# Fitting a nanobody to the strands and loops of a cupin

A protein surface that mixes greasy and polar groups poses a chemical problem. Covering its hydrophobic side chains releases water, which is favorable, but covering a charge or a backbone amide costs energy unless the binder supplies a new partner. The site on this target, a cupin from Devosiaceae, had that mixture: strands carrying isoleucine, phenylalanine and arginine, a proline-rich loop, and a short helical stretch.

Target sequence: MQVNVFISPPEHNGSPTQVLVLPAGPEASIPKHLQHIDWRYFATTVAGDSVIGADKGEVEVALASQGYLVT

Starting nanobody: EVQLVESGGGLVQPGGSLRLSCAASGSTSSVFVSAWYRQAPGKGRELVAGIFSNGRLLYADSVKGRFTISRDNAKNTLYLQMNSLRPEDTAVYYCAFFAYGSSGSTTPEYWGQGTLVTVSS

Predicted structure:
């Protein structure tokens, strides 16, 4: 399963950098409640790739159930 | 403004090693991710390795266990140690720094010009 990976800048209060994973394809969109965040494209890869920082099963379940994963 | 200059590329035999350097000039205090990408001829650019400002390291599965990303903050330099090189690692390697902007405009991304790595017997 091919995915697009996005990163966001940390907030000034010590928030960690967030990672957003979306399915690769034209139907995928950033969820409305996350659209205020400055997501920057980081990589296109496969769901099991180590660059995501989450395991393949976690990624696939989240994309199937809600269409995105934030880690 | 940040300028990035890669070095350390070259011709190496399979199984060999190279260390790439990415020297940054200017302030990097707003950089939250530093990364190496590569692009083989006729292919798209792919992420190789990244290091987050909190110290978290990420590696593509294709290089995990063979490549090591590191950063020397005193020298303002990002490194990629490449061991056990294979012909499929042949590519132009680029460093990239992702920074947050001071205003609500664009978030800057800084890219180097690339350094060529050729792995061939």
């Amino acid at each position: 399963m091919q995915v697009n990976v996005f990163i966001s800048p940390p907030e000034h209060n010590g928030s960690p950098t967030q990672v957003l994973v979306l399915p690769a394809g034209p139907e995928a969109s950033i969820p409305k409640h996350l659209q205020h965040i400055d997501w920057r494209y980081f990589a296109t890869t496969v769901a099991g790739d180590s660059v995501i920082g989450a395991d393949k099963g976690e990624v696939e379940v989240a994309l199937a159930s809600q269409g995105y994963l934030v880690t | 403004e940040v300028q990035l200059v890669e070095s350390g590329g070259g011709l190496v035999q399979p199984g060999g090693s190279l260390r790439l350097s990415c020297a940054a000039s200017g302030s990097t205090s707003s950089v939250f991710v530093s990364a190496w990408y590569r692009q083989a001829p006729g292919k798209g650019r792919e992420l190789v390795a990244g290091i987050f400002s909190n110290g978290r390291l990420l590696y593509a599965d294709s290089v995990k266990g063979r490549f090591t990303i590191s950063r020397d903050n005193a020298k303002n330099t990002l490194y990629l140690q490449m061991n056990s090189l294979r012909p499929e690692d042949t590519a132009v390697y680029y460093c990239a720094f992702f920074a947050y902007g001071s205003s609500g405009s664009t978030t800057p991304e800084y890219w180097g010009q690339g350094t060529l790595v050729t792995v061939s017997s």

Every structure here was computed, and every effect on binding was judged from a prediction of the interface, not measured. Residues are numbered sequentially along each chain, without an antibody numbering scheme. Each design was made from, and compared with, the best one so far, called the baseline.

At the start, the binder's V33 and F98 lay against the target's strand residues I7 and F42, while its F32 and Y100 met the proline-rich loop. Binder residues L58, Y59, D61 and K64 lined up along target D49 to V51. In CDR3, E109 formed a salt bridge with target R40.

## CDR1, CDR2 and the hydrophobic patch

The first design combined F32S and V33L in CDR1 with Y59S in CDR2, and it ranked far lower than the starting nanobody. The F32 ring had covered target I7, S8, P9, P10 and T17, V33 had rested on target I7 and F42, and Y59 had shared a backbone hydrogen bond with target V51. The variant could not be placed reliably on the target. Serine offers little of a phenyl ring's surface, so lost packing was a plausible cause, though the substitutions could not be separated.

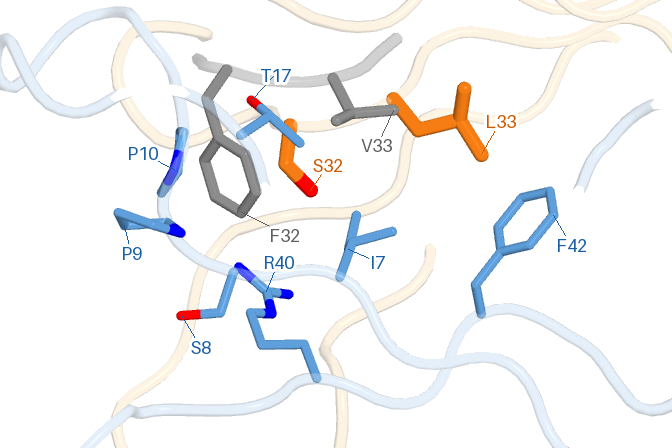
F32S and V33L, with old side chains in gray, new ones in orange, and target residues including I7, P9, T17 and F42 in blue. In every panel, a dashed line is a polar contact in that particular model; the text counts only contacts that most of the models share.

V33H, N54I and L58V together also ranked far lower. Histidine put a larger, polar ring where valine had met target I7 and F42. In CDR2, N54 had only grazed target P16, while L58 had leaned on target V51. No trustworthy pose emerged, so a poor match between histidine and the hydrophobic patch remained just one possible explanation.

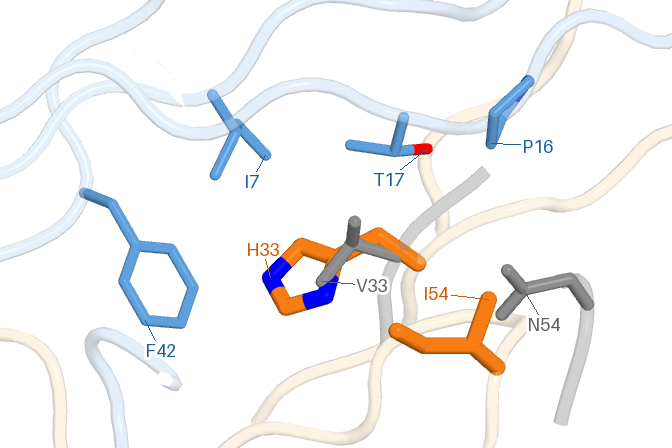
V33H and N54I beside target I7, P16, T17 and F42.

L57T, alone in CDR2, left the ranking essentially unchanged. Neither leucine nor the smaller, more polar threonine kept a steady contact with the target, which probably explained the indifference. The starting nanobody remained the baseline.

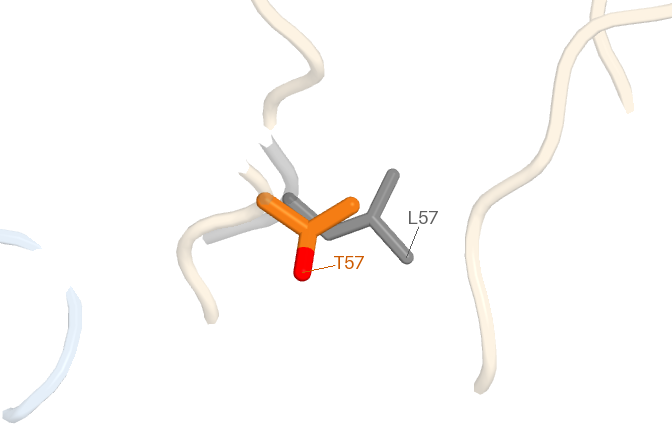
L57T, with no target residue near enough to be drawn.

## The charged edge and the helical stretch

With T107Y in CDR3, the design ranked about level with the baseline and was not kept. Threonine had hydrogen-bonded to target D38 and lain against target R40. Tyrosine packed against both and preserved the backbone hydrogen bond to R40, but the bond to D38 disappeared, as did a distant one from binder K64 to target S50. The added packing may have offset those losses.

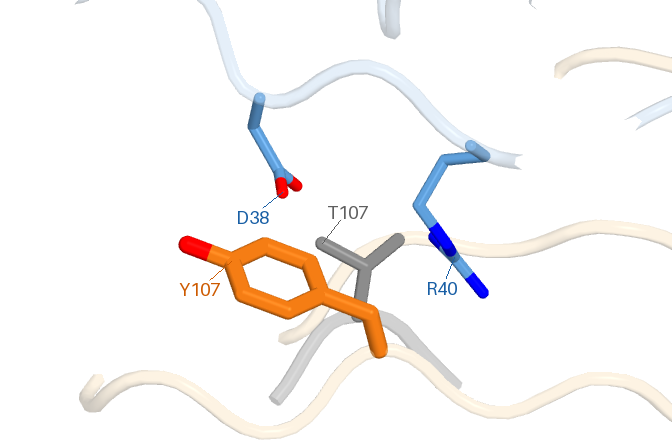
T107Y next to target D38 and R40.

R56M and Y59E in CDR2, joined by F98V in CDR3, ranked far lower. R56 had only brushed target I52, G53 and T71, whereas F98 had covered target I7 and F42. Valine may have left that patch underfilled, and glutamate brought a negative charge to the position that paired with the backbone of target V51. Without a dependable pose, neither suspicion could be checked.

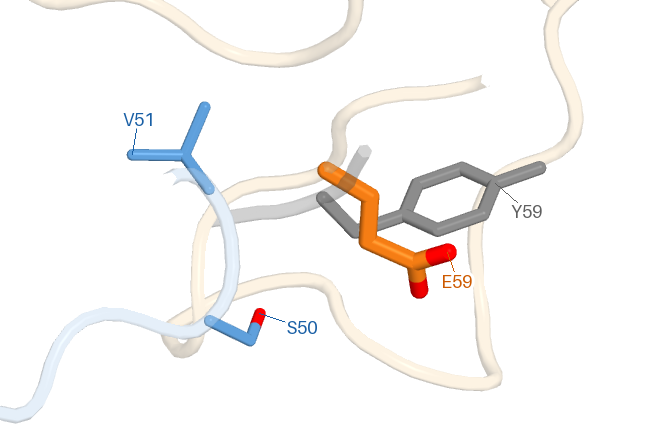
Y59E near target S50 and V51.

F32L with Y59F ranked far lower as well, and no convincing complex was predicted. Both substitutions were chemically mild. Leucine is hydrophobic but lacks the flat face that F32 had spread over target I7 through P10, and phenylalanine is tyrosine minus its hydroxyl. Because Y59 had bonded to target V51 through its backbone, the loss of the F32 ring seemed the likelier cause.

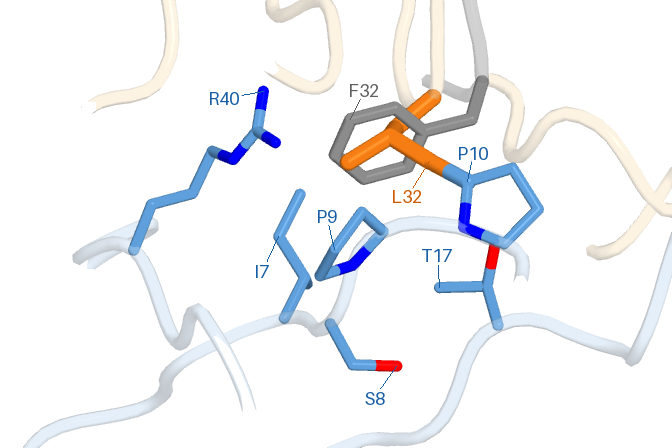
F32L among target I7, S8, P9, P10, T17 and R40.

A design carrying L58N in CDR2 and Y100E and S102G in CDR3 ranked about the same as the baseline. N58 stayed against target V51 and added a hydrogen bond to its backbone. E100 touched target P9 as tyrosine had, and G102 came just within reach of target R40.

Elsewhere, binder Y59 gained a backbone hydrogen bond to target S50, and binder F98 and A99 engaged target R40. In exchange, binder V33, K64 and T107 lost contacts with target F42, S50 and D38, respectively. The trade appeared even, and none of these substitutions was carried forward.

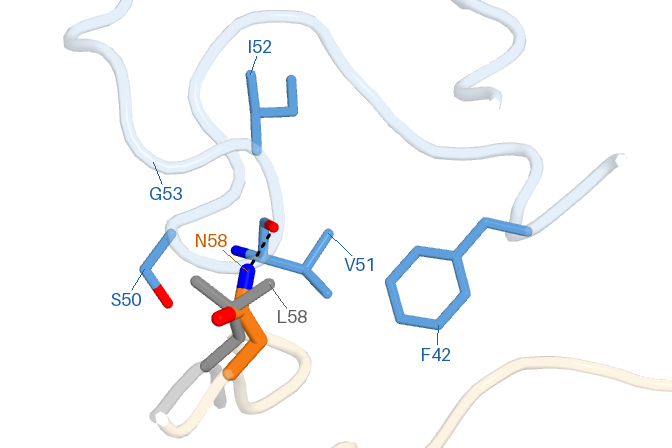
L58N with target F42 and the stretch from S50 to G53.

## Around the target's strands

Pairing A35L in CDR1 with T107S gave a design that ranked far lower and had no reliable pose. A35 had sat at the fringe of target F42, where a leucine might have been too bulky. Serine retained the kind of hydroxyl that T107 had offered target D38, but lacked a methyl group that may have helped it lie against target R40. Either change could have been responsible.

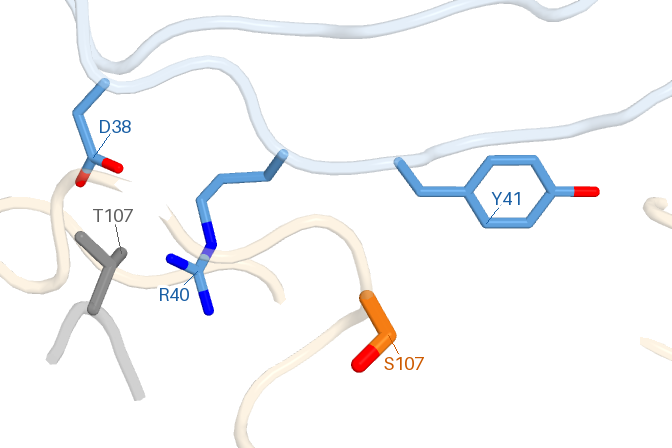
T107S laid onto the earlier design's pose, beside target D38, R40 and Y41.

The combination of F32V, F52L and Y59E ranked far below the baseline. It removed the aromatic ring on the target's proline-rich loop, another in CDR2 that had covered target T17 and V19, and a third at the position bonded to target V51. The predicted placement was too uncertain to read. Every design that changed F32 had also changed Y59, so the case for the F32 ring stayed circumstantial.

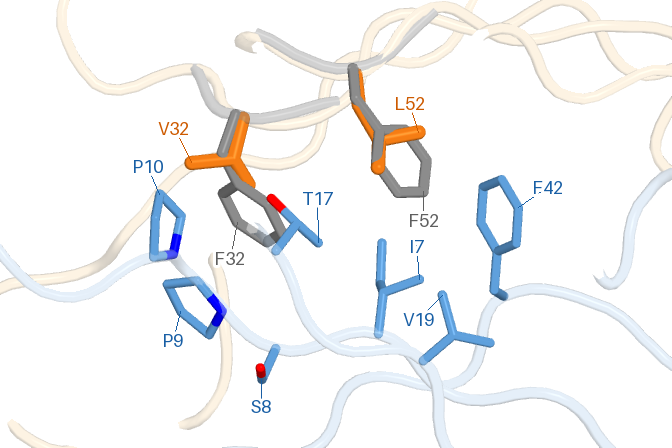
F32V and F52L laid onto the earlier design's pose, with target I7 to P10, T17, V19 and F42.

P108Y in CDR3 made no real difference to the ranking and was set aside. Neither residue held a steady contact with the target. Binder F52 gained packing against target F42, while binder D61 lost contacts with target D49 and the backbone of S50, suggesting a small shift with no net benefit.

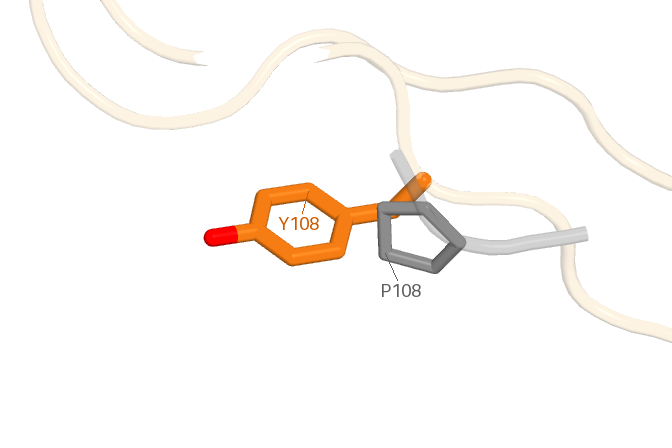
P108Y, with no target residue within drawing distance.

A35L, F52T and T107D together ranked lower. The original residues had been near target F42, on T17 and V19, and against D38 and R40, respectively, but their replacements could not be located with confidence. Aspartate might have been repelled by target D38, even with the positive R40 close by. Crowding by leucine at binder position 35 was again possible, though it was never tested alone.

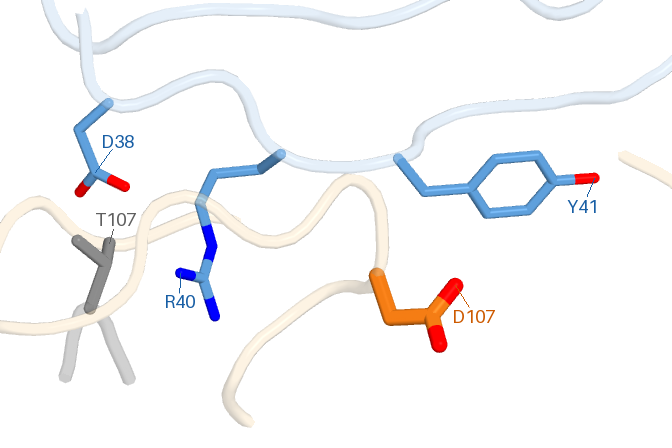
T107D laid onto the earlier design's pose, near target D38, R40 and Y41.

## CDR3 and the proline-rich loop

F52T, L58I and Y100R together ranked higher, and all three entered the baseline. Where Y100 had touched only target P9, arginine lay along P9 and P10 and hydrogen-bonded to target N13. Its chemistry seemed suited to this loop, with a hydrocarbon stem for the prolines and a polar tip for the asparagine.

I58 kept leucine's contact with target V51 and also reached F42, and binder N54 settled against target G14. T52, by contrast, gave up phenylalanine's packing on target T17 and V19 and only skimmed T17. The contacts pointed toward R100 and I58, but the improvement belonged to the whole set.

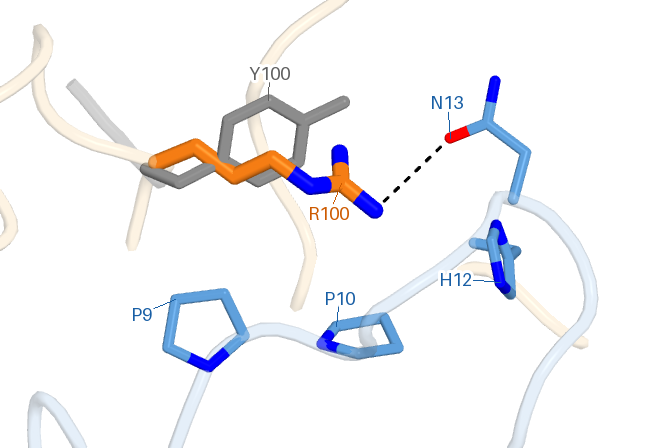
Y100R alongside target P9, P10, H12 and N13.

Adding T107L and P108V produced a design that ranked higher again and became the baseline. Leucine gave up threonine's side-chain hydrogen bond to target D38 and the backbone bond to R40. It kept the backbone bond to D38 and the packing on R40, and it extended to target I7 and P9. V108, like the proline before it, made no steady contact, though it may have altered the shape of CDR3.

Elsewhere, binder F32 and T52 gained contacts with target T17, and binder S53 bonded to the backbone of target S15. In the framework, Y37 lost its hydrogen bond to target F42, and L47 drew away from target A43 and V51. The added contact around the target's loop apparently outweighed those losses.

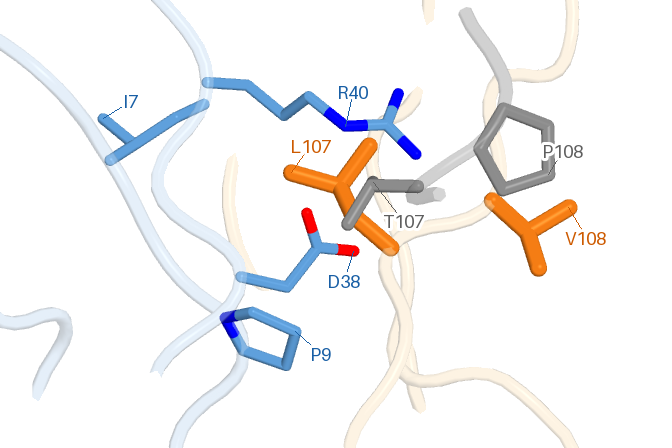
T107L and P108V with target I7, P9, D38 and R40.

## CDR2 at the far end of the loop

S53V ranked higher on its own and was carried forward. Serine had hydrogen-bonded to target T17 and the backbone of S15, and valine exchanged both bonds for packing against target P16. A hydrogen bond near solvent often earns little, because water could have satisfied the same groups. Covering the nonpolar proline ring was plausibly worth more to predicted binding.

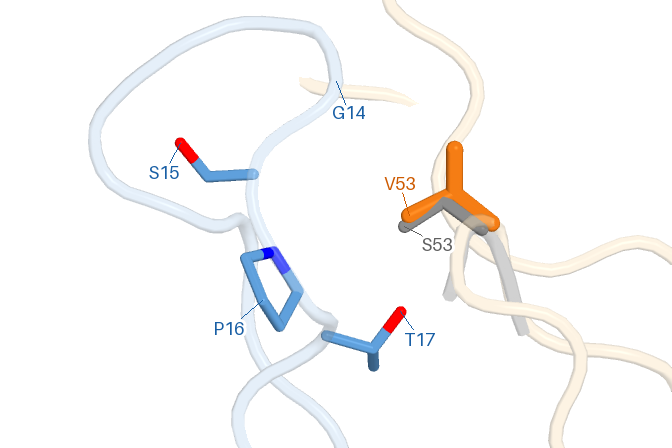
S53V facing target G14, S15, P16 and T17.

The next design combined V53S with S105T in CDR3, and it ranked lower. Serine recovered its bonds to target S15 and T17, but the packing on P16 went, along with a hydrogen bond from binder N54 to the backbone of target T17. Binder position 105 made only glancing contact with target P9 and D38 as either residue. This fit the preference for valine, which stayed in the baseline.

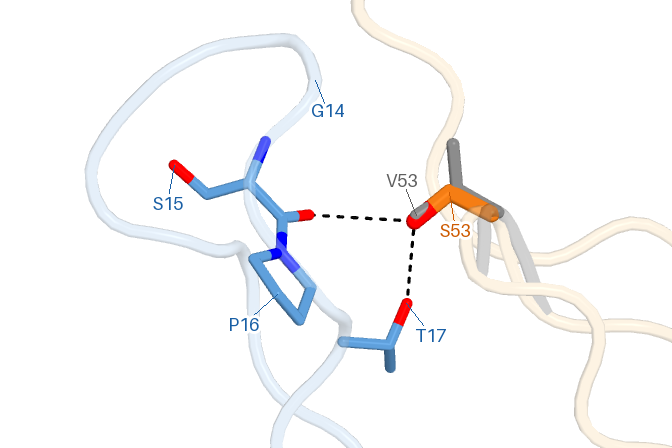
V53S beside the target loop from G14 to T17.

## Where CDR3 met loop and strand

L107Y ranked far lower than the baseline. Leucine had fitted among target I7, P9 and R40, with its backbone bonded to D38, while the tyrosine variant had no credible pose. Tyrosine had been tolerated in place of threonine in the starting nanobody, so size alone was an incomplete explanation. It now replaced a different residue among different neighbors, and the rearranged interface may have had less room for a rigid ring.

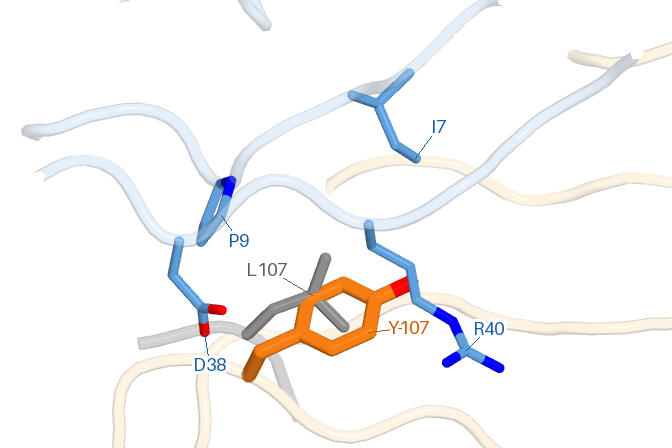
L107Y amid target I7, P9, D38 and R40.

When S105T accompanied L107Y, the design again ranked far lower and could not be placed with confidence. S105 had been marginal to target P9 and D38, and threonine there offered no rescue. Replacing the leucine that bridged target I7, P9 and R40 was probably sufficient to explain the fall.

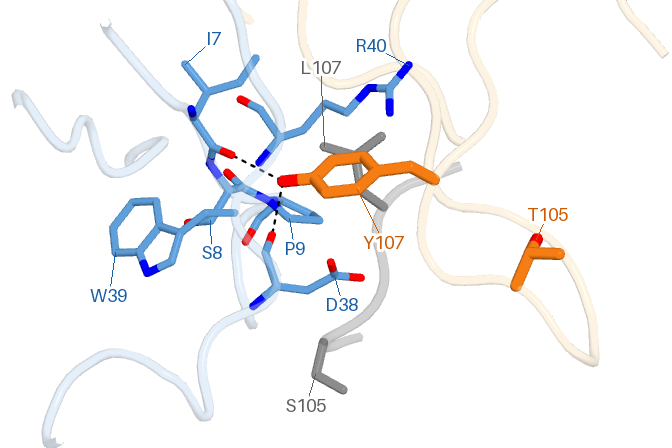
L107Y and S105T near target I7 to P9 and D38 to R40.

## What the site asked of a binder

The best design carried F52T, S53V, L58I, Y100R, T107L and P108V. It ranked far higher than the start, although its predicted interface was only moderately confident.

Final nanobody: EVQLVESGGGLVQPGGSLRLSCAASGSTSSVFVSAWYRQAPGKGRELVAGITVNGRLIYADSVKGRFTISRDNAKNTLYLQMNSLRPEDTAVYYCAFFARGSSGSTLVEYWGQGTLVTVSS

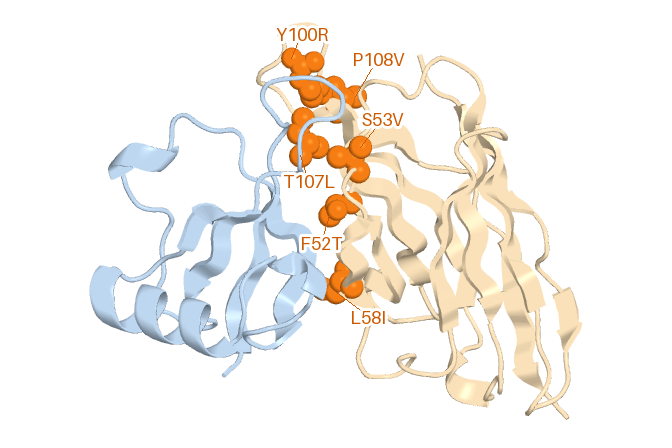
The whole final complex, with the target in pale blue, the binder in pale orange and the side chains that differ from the start as orange spheres.

The predictions favored hydrophobic cover for target I7 and F42, supplied by binder F32, V33, L47, I58, F98 and L107. Along the target's loop, they favored a broad ring at binder position 32, a small branched side chain at 53 against target P16, and leucine at 107 reaching target P9. Of these, the valine at 53 and leucine at 107 had support from single substitutions.

Polar groups fitted around that core. A long hydrogen-bond donor suited binder position 100, where arginine ended up bonded to target N13 and the backbone of P10 and E11. The acidic E109 kept its salt bridge with target R40. At the target's helical stretch, binder R56 and I58 provided packing and L57 made backbone hydrogen bonds, while the early contacts from binder Y59, D61 and K64 had gone.

The predictions argued against serine at 53 and tyrosine at 107 in the final setting. Less directly, since those substitutions came in groups, they argued against shrinking F32 or F98, enlarging V33 or A35, and replacing Y59. Overall, they favored well-fitted nonpolar side chains against the target's strands and prolines, even at the cost of some hydrogen bonds.